Side-chain replacements in a minibinder against SecB

An exposed β-strand poses a particular chemical problem. Its backbone amides and carbonyls already form hydrogen bonds with water, so a binder must repay the cost of removing that water while accommodating the side chains nearby. The site considered here, on the preprotein translocase subunit SecB from Bacillales, combined such a strand with loops bearing both charged and nonpolar residues.

Target sequence: MNNKTLEYYKLIRNSVQFIDVELLKLDCEKRTEELGDGRGVSLSLGRDVLNVKDNEAELILNVELIGPNDIFKIDLTYKGLCRNMNSDISKAQFEQYAYDQIVPLLLPYARECISNTLMRMKLPIFLLPTIDVLDTLEVNATNE

Starting sequence of the 63-residue binder: NDTANIYVELSKDGKSWFVEMTDLGLTVTARKPTFEDAMRLLGKRFRKALNAYLEATGERRLQ

The predicted pose of the binder on its target:
Amino acid sequence: MNNKTLEYYKLIRNSVQFIDVELLKLDCEKRTEELGDGRGVSLSLGRDVLNVKDNEAELILNVELIGPNDIFKIDLTYKGLCRNMNSDISKAQFEQYAYDQIVPLLLPYARECISNTLMRMKLPIFLLPTIDVLDTLEVNATNE
Amino acid sequence: NDTANIYVELSKDGKSWFVEMTDLGLTVTARKPTFEDAMRLLGKRFRKALNAYLEATGERRLQ
């Protein structure tokens, strides 16, 4: 990690205070039929910053996980609330910094929810690949 | 608003992992005998594609 990247990471962390988090949606389904021979999973990660005010914004993370042949689906949405702690940045800069914080701040919550849901659905075969993908995405987001 | 998509599959013969990622309109893929190697190559290819995209556009436009 070079010094410019580290300085940017420190600026974002000092400018955006994470205040609250809540699960807005957990929609999941498991079919009771045989799993079949499919082995792939698809994961979609949606991000948005909403209701940007002078010093607050809402962070949105949507995660959708679909098993092979649609044998299961997990669709969740987390909302975070954050506050601008840096009076020297513009509203547009705050919005961009908030956007860059969506994955580092909310993905751990989504990871926990997905893990628990897969275990409750008795689908542990998909747990490790899913967790590895999510961990990779989290690391990449924090090193930018 | 923005969506990243990742697909992961173990080949039927069990000998390789295929991974595909689409983010920011950039699509990259990788295939390797282990999941860790496939994801490492995928990340390397995505960073290369992203850097090329950023250089071509200068930077993200203000919205």

All structures, and all verdicts on whether binding rose, fell or held steady, came from computation and not from measurement.

In the starting model, binder Ala4, Ile6 and Val8 paired through their backbones with target Leu45, Leu43 and Val41, respectively. The binder's helix rested Phe35 and Met39 against the target loop around Val133. Each mutant was made from the running best, initially this design, and compared with it.

1. Tyrosine in place of binder Glu9, with histidine in place of Lys12, was predicted to diminish binding. Glu9, on the first strand, had lain against target Gly40, and Lys12, in the following loop, had formed a salt bridge with target Asp37. The mutant could not be placed reliably on the target, so its contacts offered no explanation. The starting design was retained.

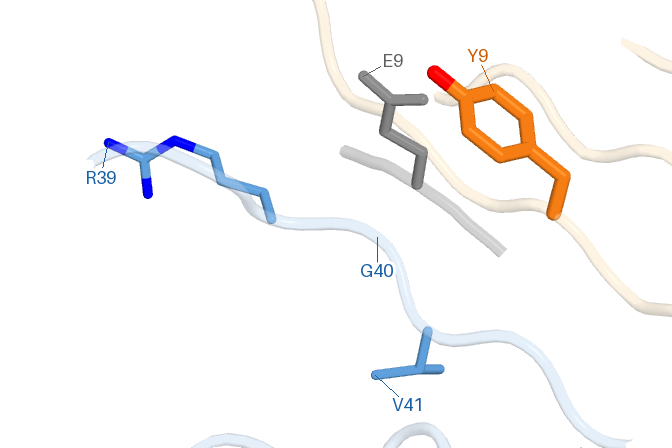
Tyrosine (orange) in place of binder Glu9 (gray), with the mutant laid onto the earlier pose beside target Arg39, Gly40 and Val41 (blue). The close-ups each come from a single predicted structure, whose polar contacts are dashed; the description keeps to bonds found in a majority of the models.

2. Tryptophan in place of Asp2, in the binder's N-terminal loop, left predicted binding about the same. The backbone hydrogen bond to target Arg47 survived, and tryptophan leaned on that arginine while a backbone hydrogen bond engaged target Tyr99. The binder also shifted, losing contacts with target Asp37, Asp132 and Leu137. Gains and losses may have cancelled, and the replacement was not kept.

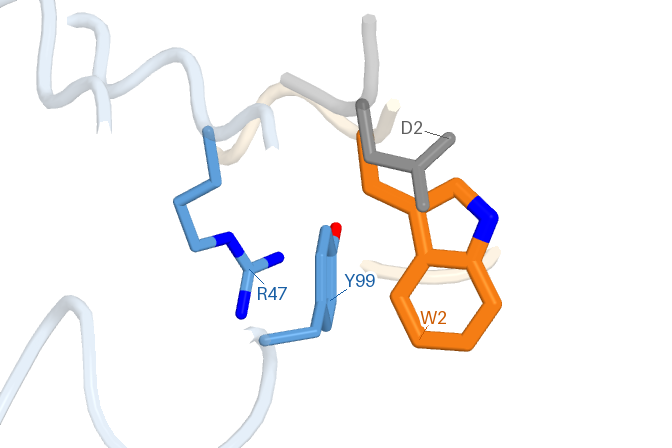
Tryptophan in place of binder Asp2, with target Arg47 and Tyr99.

3. Methionine in place of Gly43, in the binder's helix, was predicted to boost binding greatly. Glycine had made no lasting contact, whereas methionine reached target Leu137 and Asn140. Its flexible, nonpolar side chain probably filled vacant space, and it may also have steadied the helix, which glycine tends to destabilize. This mutant became the running best.

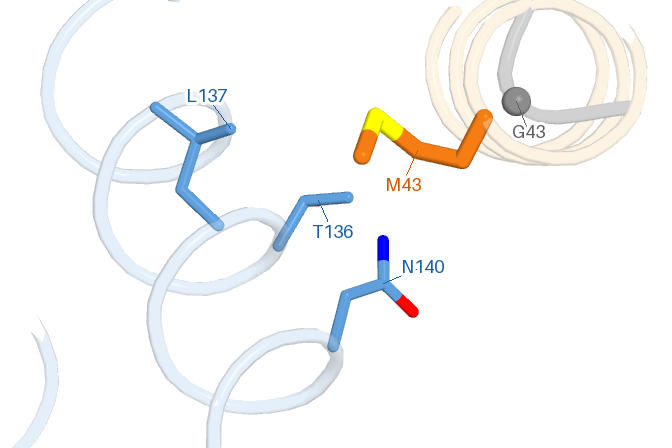
Methionine in place of binder Gly43, with target Thr136, Leu137 and Asn140.

4. With lysine in place of Glu9, the binder was far less likely to bind, by the model. In the running best, this glutamate lay against target Arg39 and Gly40 and formed a salt bridge with the arginine. Lysine kept only the Gly40 contact. Exchanging an attractive charge for a repulsive one was the likely cause, and Glu9 stayed.

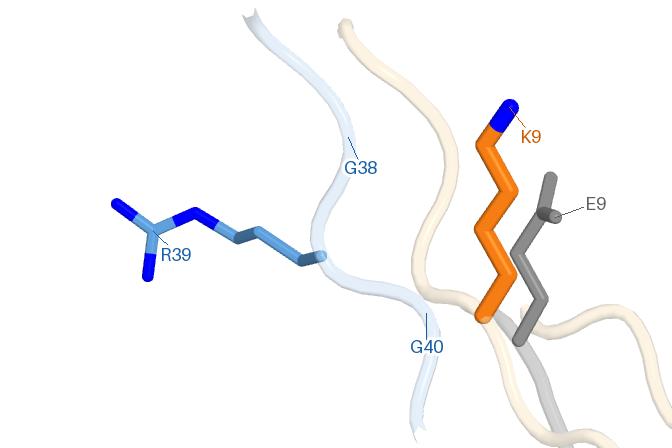
Lysine in place of binder Glu9, with target Gly38, Arg39 and Gly40.

5. Glutamine in place of binder Thr3 and threonine in place of Leu10 were together expected to reduce affinity sharply. Loop position 3 only grazed the target strand before and after. On the binder's first strand, position 10 lost its backbone hydrogen bond to target Arg39, and Glu9 lost contact with target Gly40. This suggested a disturbed strand end, although neither replacement was tested alone. Both were dropped.

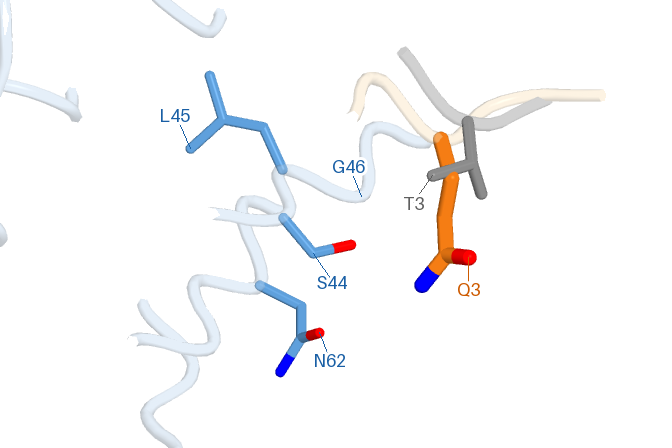
Glutamine in place of binder Thr3, with target Ser44, Leu45, Gly46 and Asn62.

6. A mutant with proline in place of binder Asp2 and glycine in place of Leu10 was less likely to bind, by the model. Proline, which has neither an amide hydrogen nor a charge, gave up the backbone hydrogen bond and salt bridge to target Arg47, along with the hydrogen bond to target Tyr99. Glycine lost the backbone bond to target Arg39. Either change could have been responsible, and neither was kept.

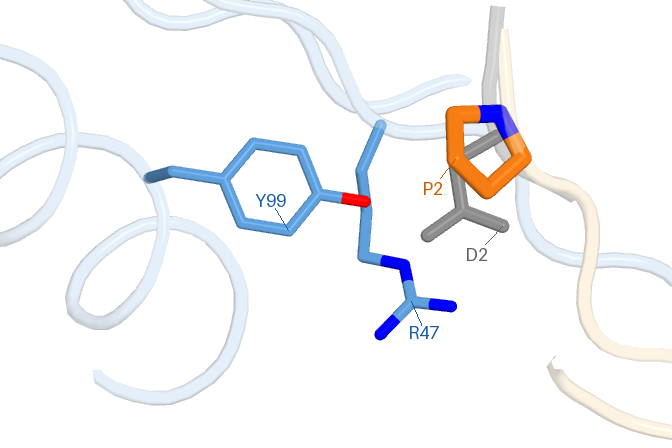
Proline in place of binder Asp2, with target Arg47 and Tyr99.

7. Glutamate in place of binder Thr3 was predicted to diminish binding. Threonine had merely brushed the target strand, while glutamate settled against target Ser44 and formed a hydrogen bond with it. These added contacts did not explain the result, though a new hydrogen bond need not repay the cost of stripping water from a carboxylate. Thr3 remained.

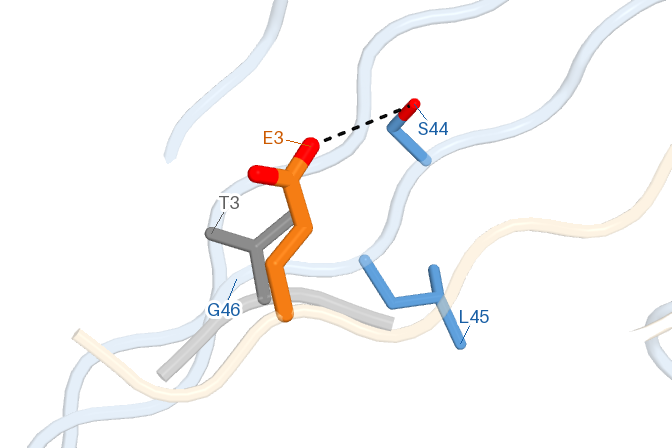
Glutamate in place of binder Thr3, with target Ser44, Leu45 and Gly46.

8. Tyrosine in place of binder Asn1, combined with valine in place of Leu10, was expected to reduce affinity greatly. The terminal tyrosine spread over target Gly46, Asp48, Ile60 and Asn62, where asparagine had made little contact, and binder Tyr7 reached target Ser44. However, target Arg39 lost both its backbone hydrogen bond with position 10 and its packing with binder Glu9. Valine, like threonine in mutant 5, branches at the β-carbon, a shape that may suit this position poorly. The pair was discarded.

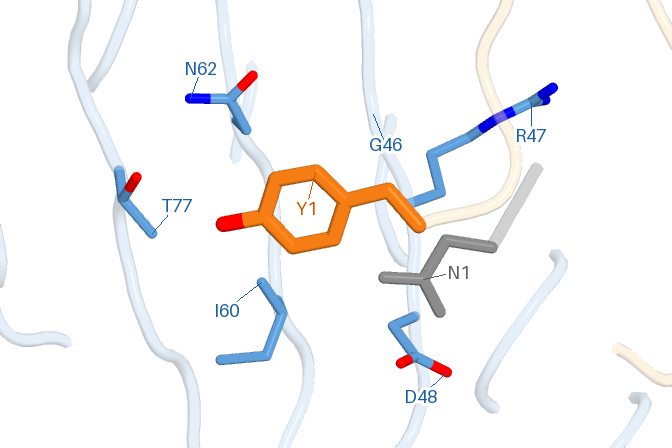
Tyrosine in place of binder Asn1, with target residues including Gly46, Asp48, Ile60 and Asn62.

9. Glutamine in place of Asn1 and asparagine in place of Asp23 made the binder less likely to bind, by the model. Glutamine rested against target Asp48, while the neutral asparagine, on the binder's second strand, lost the salt bridge that aspartate had made with target Arg47. The cost could not be assigned to either replacement, and the running best stood.

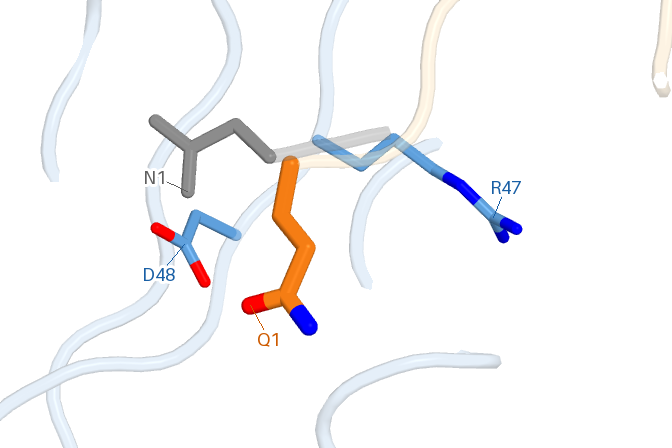
Glutamine in place of binder Asn1, with target Arg47 and Asp48.

10. Leucine in place of Phe35, in the binder's helix, was expected to leave affinity essentially unchanged. Phenylalanine had touched target Asp132 and Val133, and leucine touched Pro129 and Asp132. An aliphatic side chain apparently served about as well as an aromatic ring against this loop. The replacement was not adopted at this step.

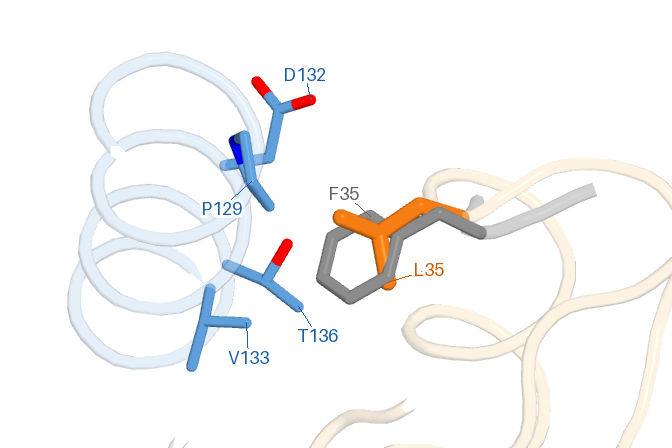
Leucine in place of binder Phe35, with target Pro129, Asp132, Val133 and Thr136.

11. Isoleucine in place of binder Val8, together with arginine in place of Asp23, was predicted to boost binding. Isoleucine preserved the backbone pairing with target Val41 and extended to target Phe126. Arginine traded the salt bridge with target Arg47 for a nearby like charge, but hydrogen-bonded to the backbone of target Val133 and Leu134. The binder shifted, bringing its Met39 onto target Pro129 and its Met43 onto target Ile131 and Val133, while its Asp2, Trp17 and Phe35 gave up contacts. Better nonpolar packing may have outweighed the repulsion. Both replacements entered the running best, their separate contributions unknown.

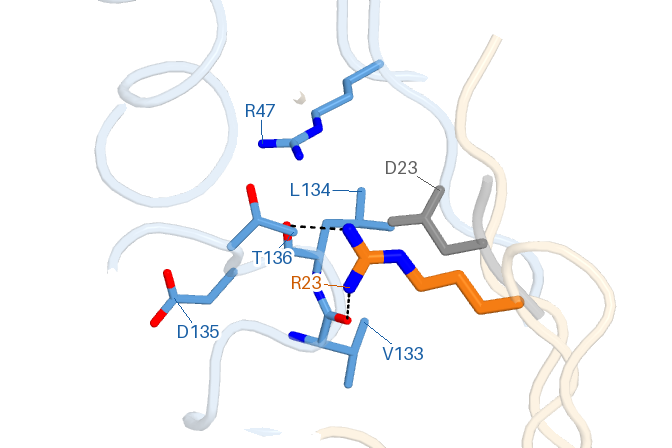
Arginine in place of binder Asp23, with target Arg47 and Val133 through Thr136.

12. Leucine in place of Phe35 and lysine in place of Arg47, both in the binder's helix, were expected to enhance affinity. Leucine added target Phe126 to the Pro129 contact. Where arginine had only skimmed target Asp135, lysine lay against Asp135 and Glu138 and formed a salt bridge with Asp132. Binder Glu36 also engaged target Pro129 and Thr130, and binder Ile8 packed against target Val41, although some contacts with target Val133 and Leu134 lapsed. The helix seemed to fit the loop better, and the pair was carried forward.

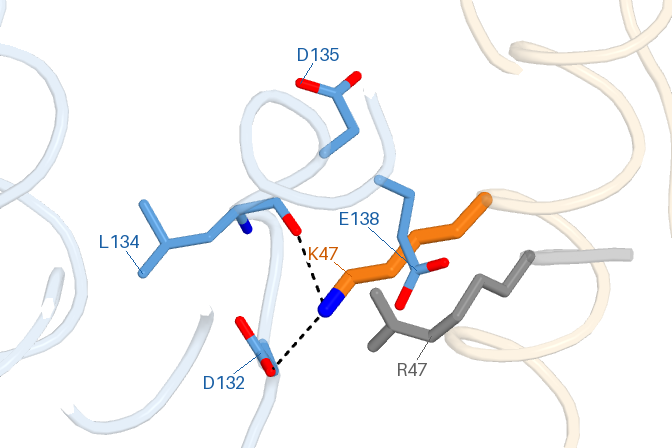
Lysine in place of binder Arg47, with target Asp132, Leu134, Asp135 and Glu138.

13. With glutamate in place of binder Lys32 and arginine in place of Lys47, predicted binding hardly moved. Position 32, on the third strand, made no steady contact in either form. Arginine kept the contact with target Asp135 but lost Glu138 and the Asp132 salt bridge, which cautioned against crediting the preceding gain to that bridge alone. Neither replacement was retained.

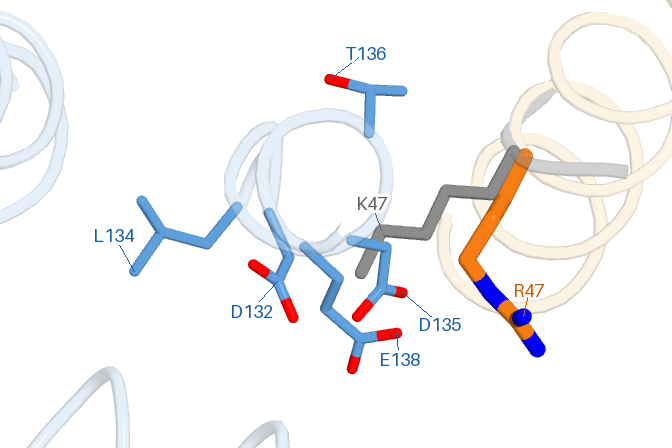
Arginine in place of binder Lys47, with target residues including Asp132, Asp135 and Glu138.

14. Leucine in place of binder Ala4 and glutamate in place of Asn5 gave a mutant about as likely to bind as the running best, by the model. These first-strand positions kept their backbone pairing with target Leu45 and their hydrogen bond to target Ser44, respectively, which may explain the tolerance. Glutamate added packing against Ser44, while binder Lys47 slipped from target Glu138. The mutant was set aside.

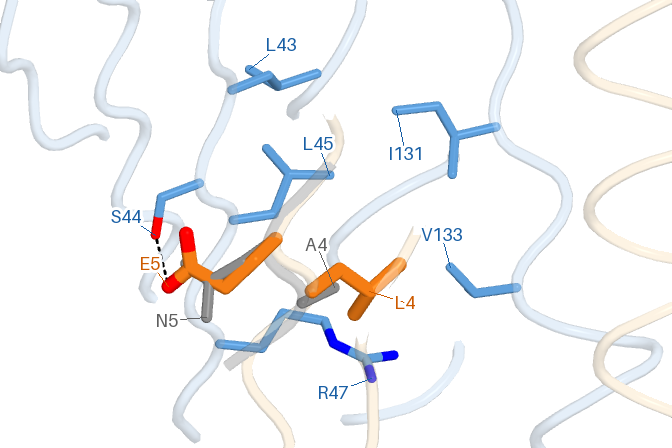
Leucine and glutamate in place of binder Ala4 and Asn5, with target residues including Leu43, Ser44, Leu45 and Arg47.

15. Isoleucine in place of binder Ala4 was predicted to make little difference to binding. The backbone bond to target Leu45 persisted and the larger side chain found no new partner, while binder Leu35 and Glu36 lost some contacts with the target loop. Position 4 thus appeared to work mainly through its backbone, and alanine stayed.

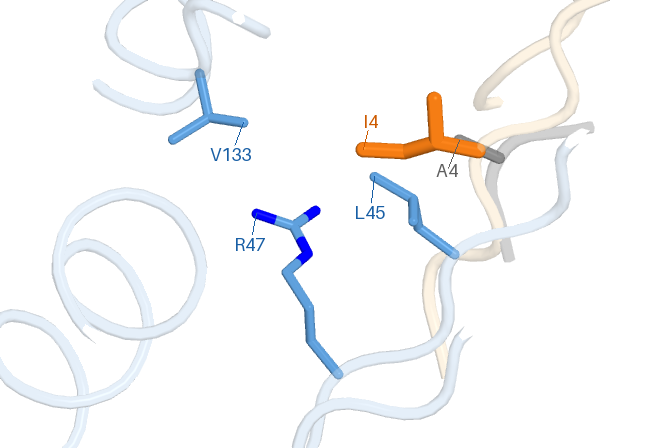
Isoleucine in place of binder Ala4, with target Leu45, Arg47 and Val133.

16. Asparagine in place of Glu36, in the binder's helix, was expected to preserve affinity. The shorter, neutral residue held the hydrogen bond to the backbone of target Thr130, but lost the bond to that threonine's side chain and the contact with target Pro129. A negative charge seemed unnecessary here. The running best was unchanged.

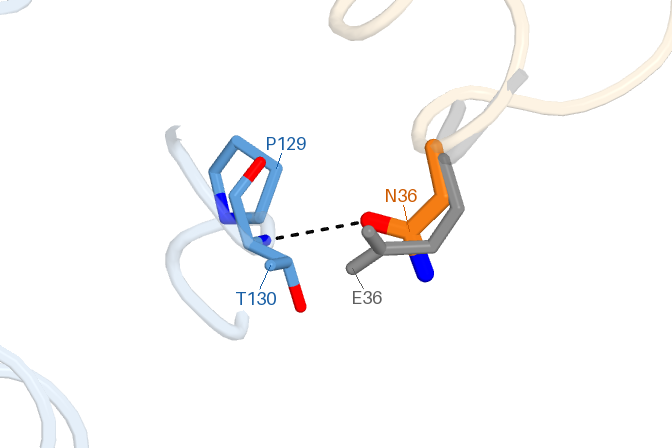
Asparagine in place of binder Glu36, with target Pro129 and Thr130.

17. Glutamate in place of Leu50, further along the binder's helix, was predicted to diminish binding. Leucine had been in glancing contact with target Asp135, and glutamate made no persistent contact. Binder Ile8 also lost its packing with target Val41, and binder Glu36 a hydrogen bond to target Thr130. Repulsion from the acidic loop was a plausible cause, and leucine was kept.

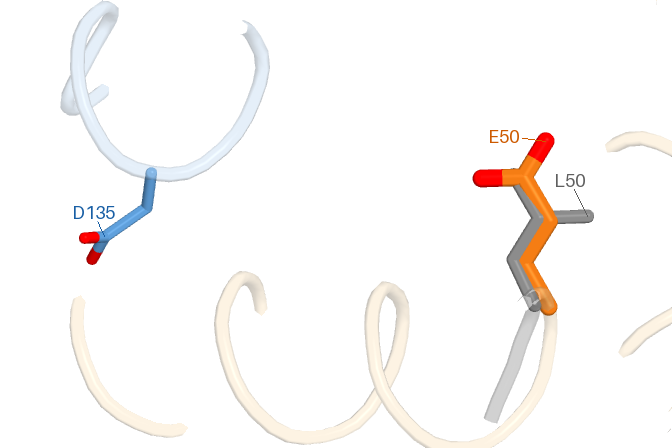
Glutamate in place of binder Leu50, with target Asp135.

18. Proline in place of Glu55, late in the binder's helix, and isoleucine in place of Leu62, in its tail, left expected affinity much as it was. Neither position engaged the target before or after, which probably accounted for the tolerance, although binder Lys47 lost contact with target Glu138. These replacements were not carried forward.

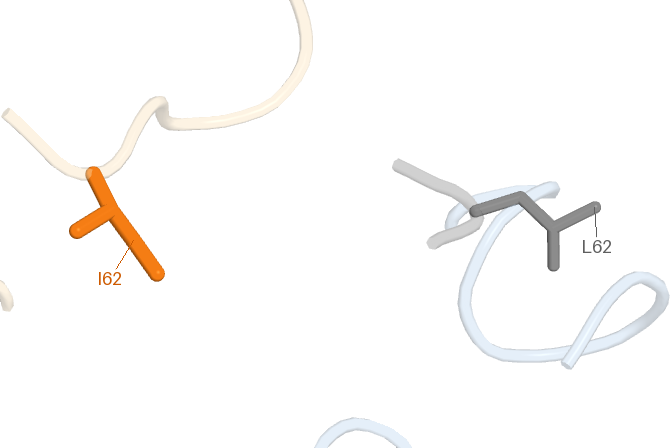
Isoleucine in place of binder Leu62, with the old binder laid onto the new pose and no target residue near enough to be drawn.

The best design overall was mutant 12, which by the model was far more likely to bind than the start and had a confidently predicted interface. It differed from the start in carrying Ile8, Arg23, Leu35, Met43 and Lys47.

Final sequence: NDTANIYIELSKDGKSWFVEMTRLGLTVTARKPTLEDAMRLLMKRFKKALNAYLEATGERRLQ

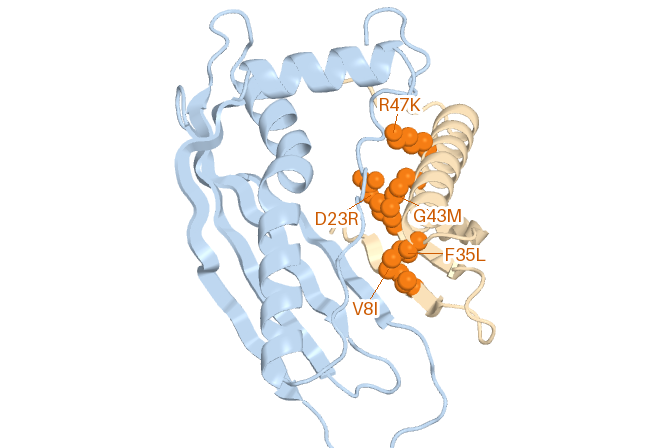
The final complex, with the target pale blue, the binder pale orange and the side chains that differ from the start shown as orange spheres.

The predictions favored a binder that paired its backbone with the target strand through positions 4, 6 and 8 and supported that pairing with nonpolar side chains. Binder Ile8 and Leu35 covered target Phe126 and Pro129, while binder Met39 and Met43 met target Ile131. Methionine in place of glycine at position 43 was the only single replacement to give a large predicted gain. Binder positions 4, 5 and 36 tolerated the alternatives tried.

Around this core, the predictions favored an acidic residue at binder position 9, facing target Arg39, and leucine at position 10. Binder Arg23 and Lys47 supplied positive charge to target Asp135 and Asp132, though neither was tested alone. The features to avoid, by the model, were glycine at binder position 43, lysine at 9 and glutamate at 3 or 50. Threonine, valine and glycine at position 10 also appeared unfavorable, on the less direct evidence of double mutants.